# Minibinder variants against an Enterococcus HNH endonuclease signature motif protein

Target, an Enterococcus HNH endonuclease signature motif containing protein (possibly one domain): MRYNKDNIRYARFYASSQWKKLRRTKLADQPLCEECLRNGKITSATIVHHKTEVKEDWDKRLDYDTLESICQSCHNKEHKKVYNRKRL

Starting 91-residue minibinder: NRKLRKIENDLILLLRALGVAKSPAMRDLIFRAALKDVLRELKKHGYDEAYREVKRYVEEARRKHKAGEIKTLRQMARVIRRLIRMIRRAM

The site comprised target helix residues, including Asp29, Glu34, Leu37, Arg38 and Asp65, and loops bearing Pro31, Leu32, Gly40 and Ile42. The binder's first helix lay against target Leu32 and Ile42, its connecting loop reached target Asp29, and its second helix ran from target Gln30 to Ile42.

All structures and binding outcomes here were predicted by computation, not measured. Residues belong to the binder unless marked as the target's.

## 1. Val20Pro

Loop residue Val20 grazed target Ala28, Asp29 and Pro31. Proline gave a better predicted binder, which became the current lead. Pro20 rested on target Asp29, while Met26 lost target Gln30. The ring's restricted backbone may have suited the loop in this context.

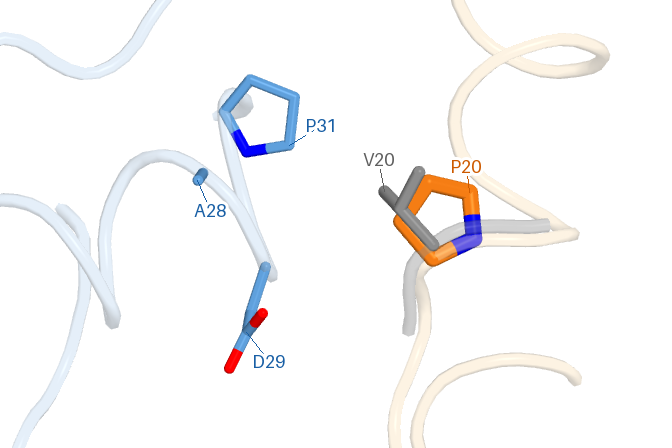
Val20Pro near target Ala28, Asp29 and Pro31, with the old side chain gray, the new orange and target residues blue. Throughout, dashed lines are the polar contacts of just the one model drawn; the text follows the consensus of the predictions, so the two can differ.

## 2. Leu14Met and Lys36Arg

Leu14, in the first helix, contacted target Leu32 and Ile42; Lys36, in the second, brushed target Asn39 and Gly40. Predicted affinity decreased sharply. No reliable pose emerged to show which mutation was responsible.

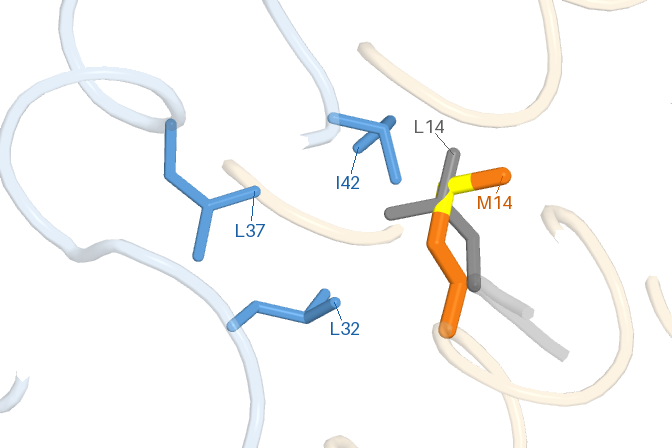
Leu14Met beside target Leu32, Leu37 and Ile42.

## 3. Asp10Val and Met26Arg

First-helix Asp10 lay against target Ile42, and second-helix Met26 against target Glu34. This candidate was a far poorer predicted binder. It could not be placed confidently, despite the apparent charge match between arginine and target Glu34.

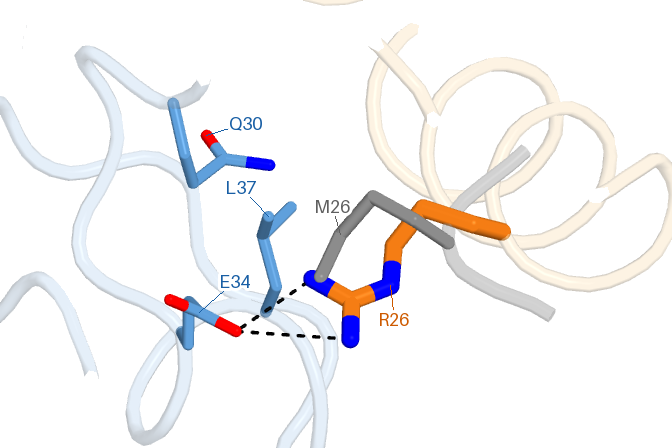
Met26Arg near target Gln30, Glu34 and Leu37.

## 4. Asp10Ala and Leu29Ala

Asp10 touched target Ile42, while second-helix Leu29 leaned on target Leu37 and Arg38. The pair was predicted to be severely damaging. The pose became uncertain, perhaps because shortening both side chains removed packing from both helices.

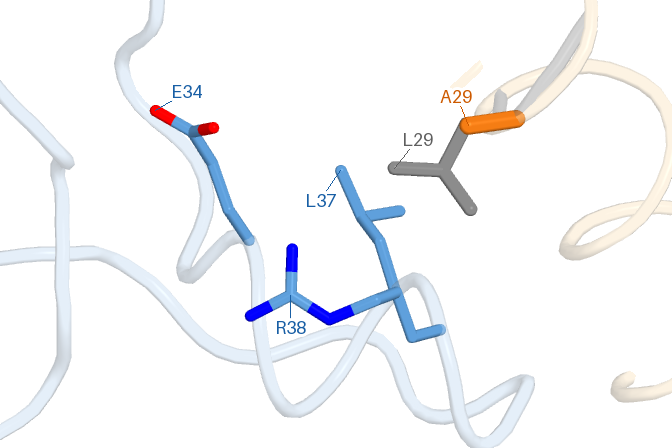
Leu29Ala overlaid on the earlier pose, with target Glu34, Leu37 and Arg38.

## 5. Met26Leu

Met26 rested against target Glu34. Leucine was predicted to weaken binding and yielded no dependable pose. Both residues are hydrophobic, so methionine's flexible, unbranched shape may have mattered.

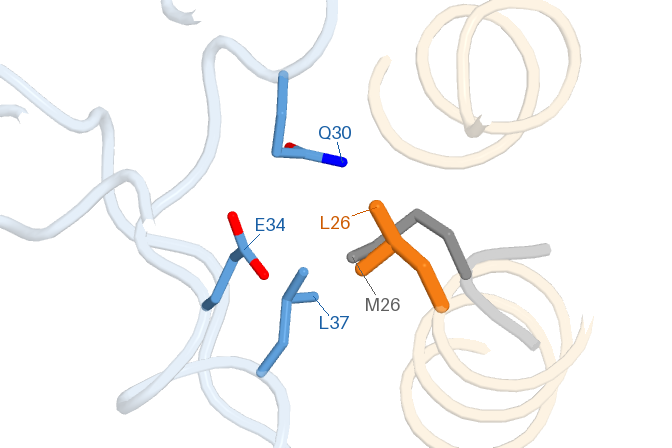
Met26Leu beside target Gln30, Glu34 and Leu37.

## 6. Asp10Val and Asp37Tyr

These aspartates met target Ile42 from different helices. Replacing both greatly decreased predicted affinity. The binding geometry was unresolved, though tyrosine could have crowded the target loop.

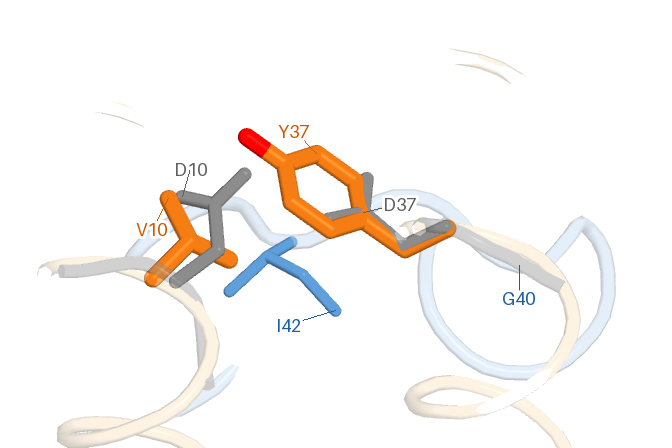
Asp37Tyr and Asp10Val overlaid on the earlier pose, with target Gly40 and Ile42.

## 7. Pro20Arg and Leu29Gln

Pro20 contacted target Asp29, and Leu29 covered target Leu37 and Arg38. A much poorer predicted binder resulted, without a trustworthy pose. Polar glutamine plausibly made a worse partner for target Leu37, although its effect was not isolated.

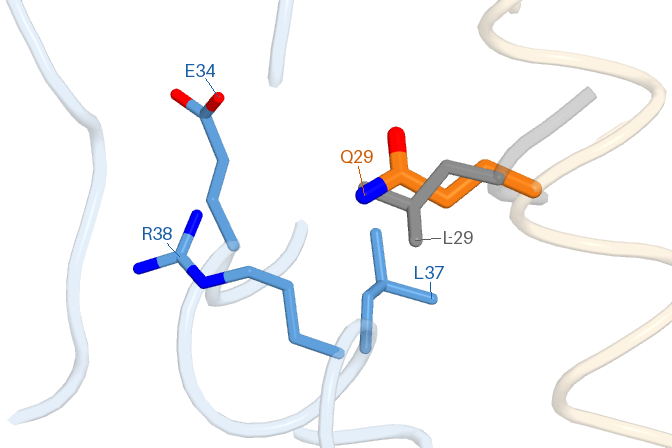
Leu29Gln near target Glu34, Leu37 and Arg38.

## 8. Pro20Tyr and Asp37Ala

Pro20 sat on target Asp29, and Asp37 on target Ile42. Together the mutations were predicted to weaken binding greatly. No convincing complex was modelled; added loop bulk or lost helix packing could have contributed.

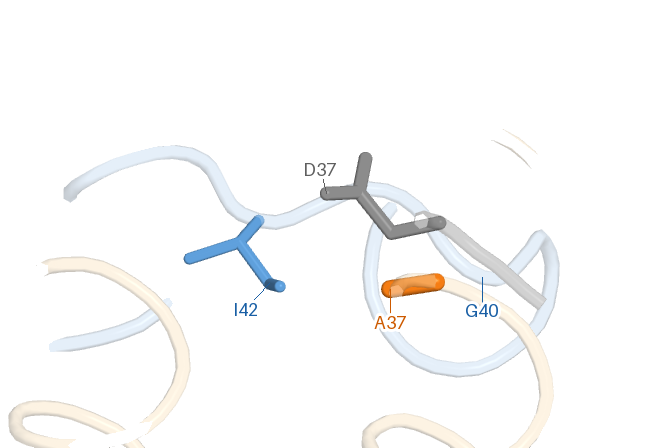
Asp37Ala beside target Gly40 and Ile42.

## 9. Ser23Lys and Asp37Asn

Loop residue Ser23 had no consistent target partner, while Asp37 touched target Ile42. Predicted affinity increased, and both mutations joined the current lead.

Lys23 formed a salt bridge with target Asp65. Asn37 retained target Ile42 and hydrogen-bonded to the backbone of target Gly40. Arg40 gained a backbone hydrogen bond at target Asn39, while Lys22 lost packing against target Asp29. Either mutation could have helped: lysine complements an acid, and asparagine can donate a hydrogen bond where aspartate cannot.

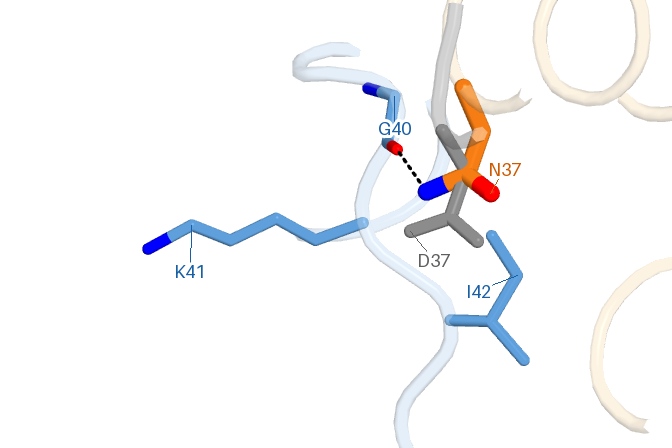
Asp37Asn beside target Gly40, Lys41 and Ile42.

## 10. Pro20Val

Pro20 lay against target Asp29. Restoring valine was predicted to be tolerated, with little change, and the current lead kept proline. Val20 held the same contact, Lys22 regained packing on target Asp29, and Leu13 lost target Ile42. Proline's earlier advantage apparently depended on the surrounding sequence.

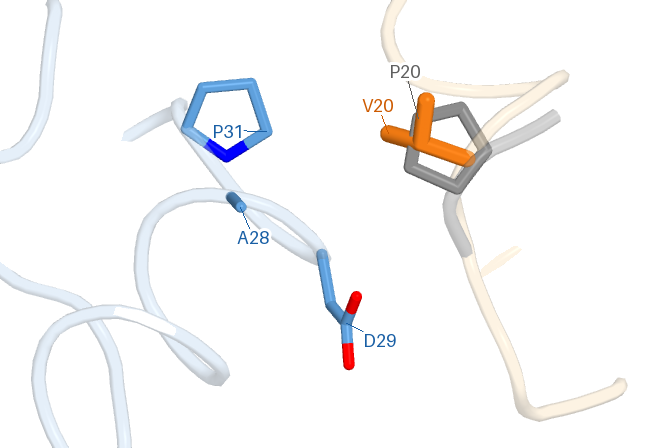
Pro20Val near target Ala28, Asp29 and Pro31.

## 11. Lys23Glu and Arg40Glu

Lys23 paired with target Asp65, and second-helix Arg40 hydrogen-bonded to the backbone of target Asn39 and Gly40. The charge reversals were predicted to be damaging. Glu23 sat near target Asp65, Glu40 had no lasting contact, and Pro20 lost target Asp29. Like-charge repulsion may have helped outweigh new contacts made by Leu13 and Lys22.

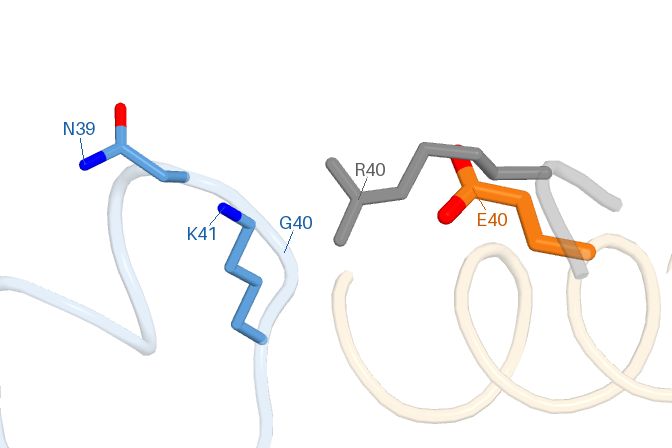
Arg40Glu near target Asn39, Gly40 and Lys41.

## 12. Leu14Ala and Arg40Leu

Leu14 touched target Ile42, while Arg40 bonded to the backbone of target Asn39 and Gly40. This candidate was a far better predicted binder and became the current lead.

Ala14 still met target Ile42, whereas Leu40 had no steady partner and Asn37 lost its side-chain hydrogen bond to target Gly40. New packing joined Ala17 to target Pro31, Lys22 to target Asp29, and Ile30 to target Leu32. The smaller alanine may have let the helices settle closer, but neither mutation was tried alone.

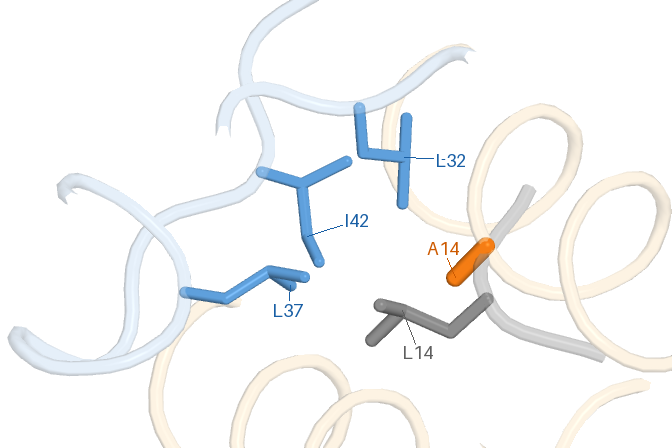
Leu14Ala beside target Leu32, Leu37 and Ile42.

## 13. Leu13Met and Leu29Phe

First-helix Leu13 contacted target Ile42, and Leu29 met target Leu37 and Arg38. Predicted affinity decreased steeply. Met13 additionally reached target Thr43 and Ser44, Phe29 reached target Glu34, and Asn37 regained its bond to target Gly40. However, Ala14 lost target Ile42, and Lys22 lost both packing and its salt bridge with target Asp29. The longer side chains may have displaced more valuable contacts.

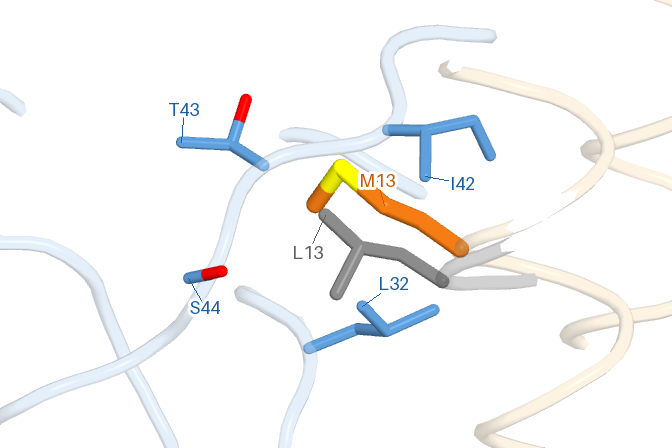
Leu13Met among target Leu32, Ile42, Thr43 and Ser44.

## 14. Leu13Phe and Ala17Glu

Leu13 touched target Ile42; Ala17, a helical turn away, nestled against target Pro31 and Leu32. The mutations were predicted to be highly damaging, and no reliable pose remained. Crowding, or a charge against this nonpolar patch, were plausible causes.

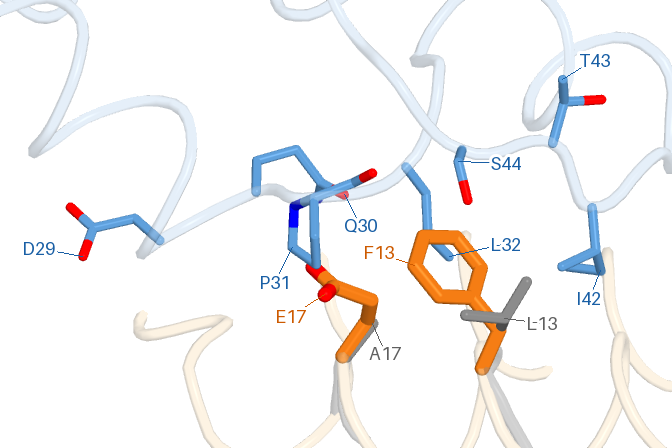
Leu13Phe and Ala17Glu overlaid on the earlier pose, with target residues including Pro31, Leu32 and Ile42.

## 15. Asp10Glu

Asp10 rested on target Ile42. Predicted affinity was essentially unchanged, so the current lead kept aspartate. Glu10 preserved the contact, although Leu13 lost target Ile42 and Lys22 lost packing on target Asp29. The position seemed to accommodate either acid.

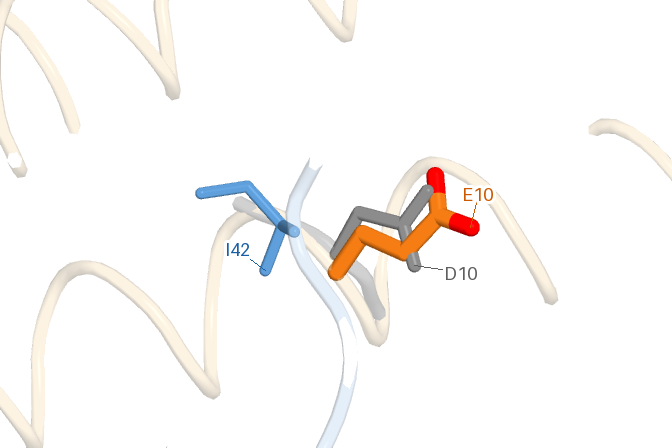
Asp10Glu beside target Ile42.

## 16. Leu29Phe and Lys36Ser

Leu29 lay across target Leu37 and Arg38, and Lys36 against target Gly40. The pair was predicted to weaken binding substantially. Phe29 only skimmed target Leu37, and Ser36 scarcely reached target Gly40. Lys22 and Met26 lost packing, though Leu13 gained target Ser44. As in candidate 13, the aromatic ring may have fitted poorly.

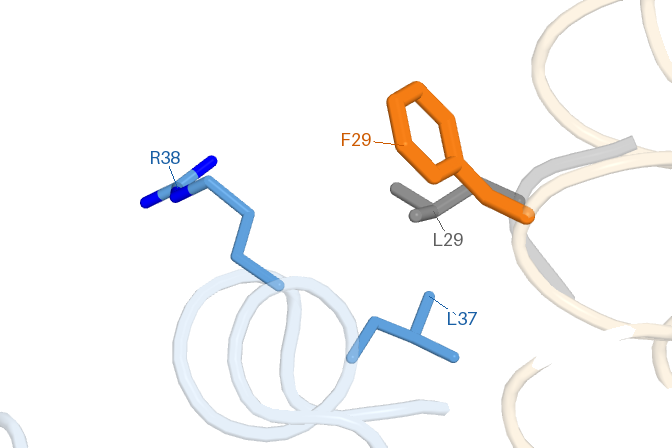
Leu29Phe near target Leu37 and Arg38.

## 17. Asp10Trp and Ala33Trp

Asp10 met target Ile42, while second-helix Ala33 sat against target Leu37 and Gly40. The tryptophans made a far poorer predicted binder. Its placement was uncertain, possibly because a large ring could not fit where alanine had approached the target backbone.

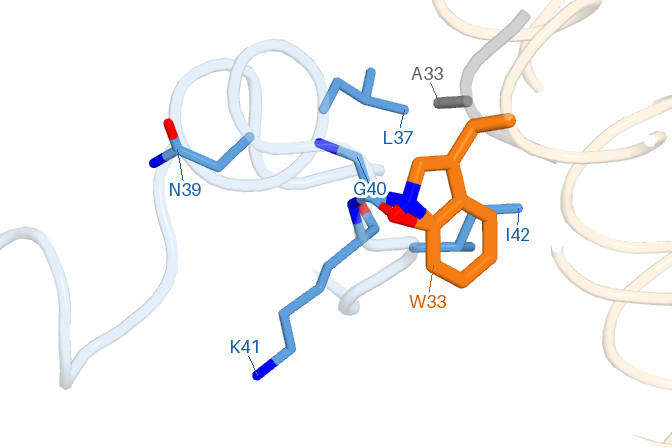
Ala33Trp near target Leu37, Gly40 and Ile42.

## 18. Leu18Tyr and Lys36Arg

First-helix Leu18 had no persistent target contact, and Lys36 touched target Gly40. Predicted affinity decreased. Tyr18 remained unengaged, while Arg36 kept target Gly40 and hydrogen-bonded to the backbone of target Asn39. Leu13 gained target Leu32 and Ser44, but lost packing by Lys22 on target Asp29 and Met26 on target Glu34 may have cost more.

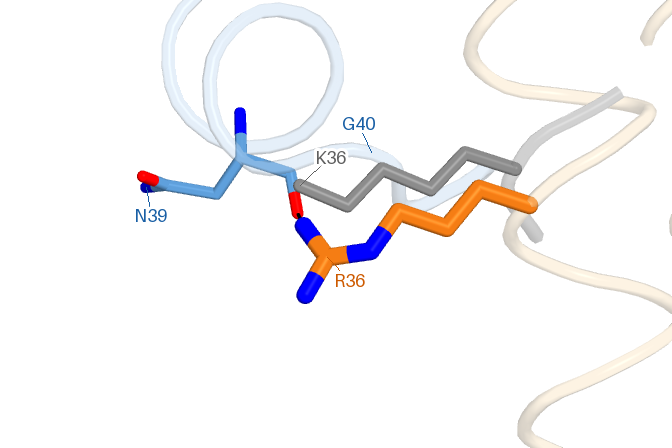
Lys36Arg beside target Asn39 and Gly40.

## What the predictions favored

Candidate 12 was the best overall and a far better predicted binder than the start. It carried Leu14Ala, Val20Pro, Ser23Lys, Asp37Asn and Arg40Leu, and its interface was modelled confidently.

Final sequence: NRKLRKIENDLILALRALGPAKKPAMRDLIFRAALKNVLLELKKHGYDEAYREVKRYVEEARRKHKAGEIKTLRQMARVIRRLIRMIRRAM

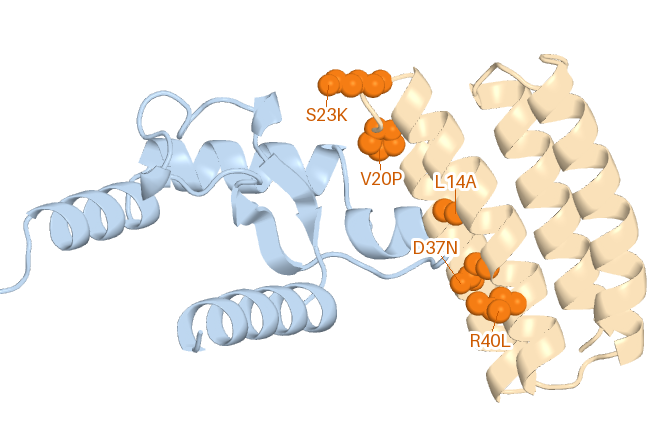
The final complex, with the target pale blue, the binder pale orange and side chains differing from the start as orange spheres.

The predictions favored compact nonpolar packing over target Pro31, Leu32, Leu37 and Ile42, supplied by alanines at binder positions 14, 17 and 33 alongside Leu13, Leu29 and Ile30. Against target Glu34, they preferred methionine to leucine at position 26.

Around this core, the favored design had positive Lys22 paired with target Asp29, Lys36 against target Gly40, and neutral Asn37 hydrogen-bonding to the backbone of target Gly40 and Ile42. Position 10 accepted either acid, and position 20 proline or, in a later background, valine. Lys23 arrived in an advantageous pair, though its salt bridge was not among the final contacts. Hydrogen bonds from position 40 were dispensable.

Mostly through paired mutations, which left individual blame uncertain, the predictions disfavored larger side chains at positions 13, 17 and 33, replacement of Leu29, and an acid facing target Asp65.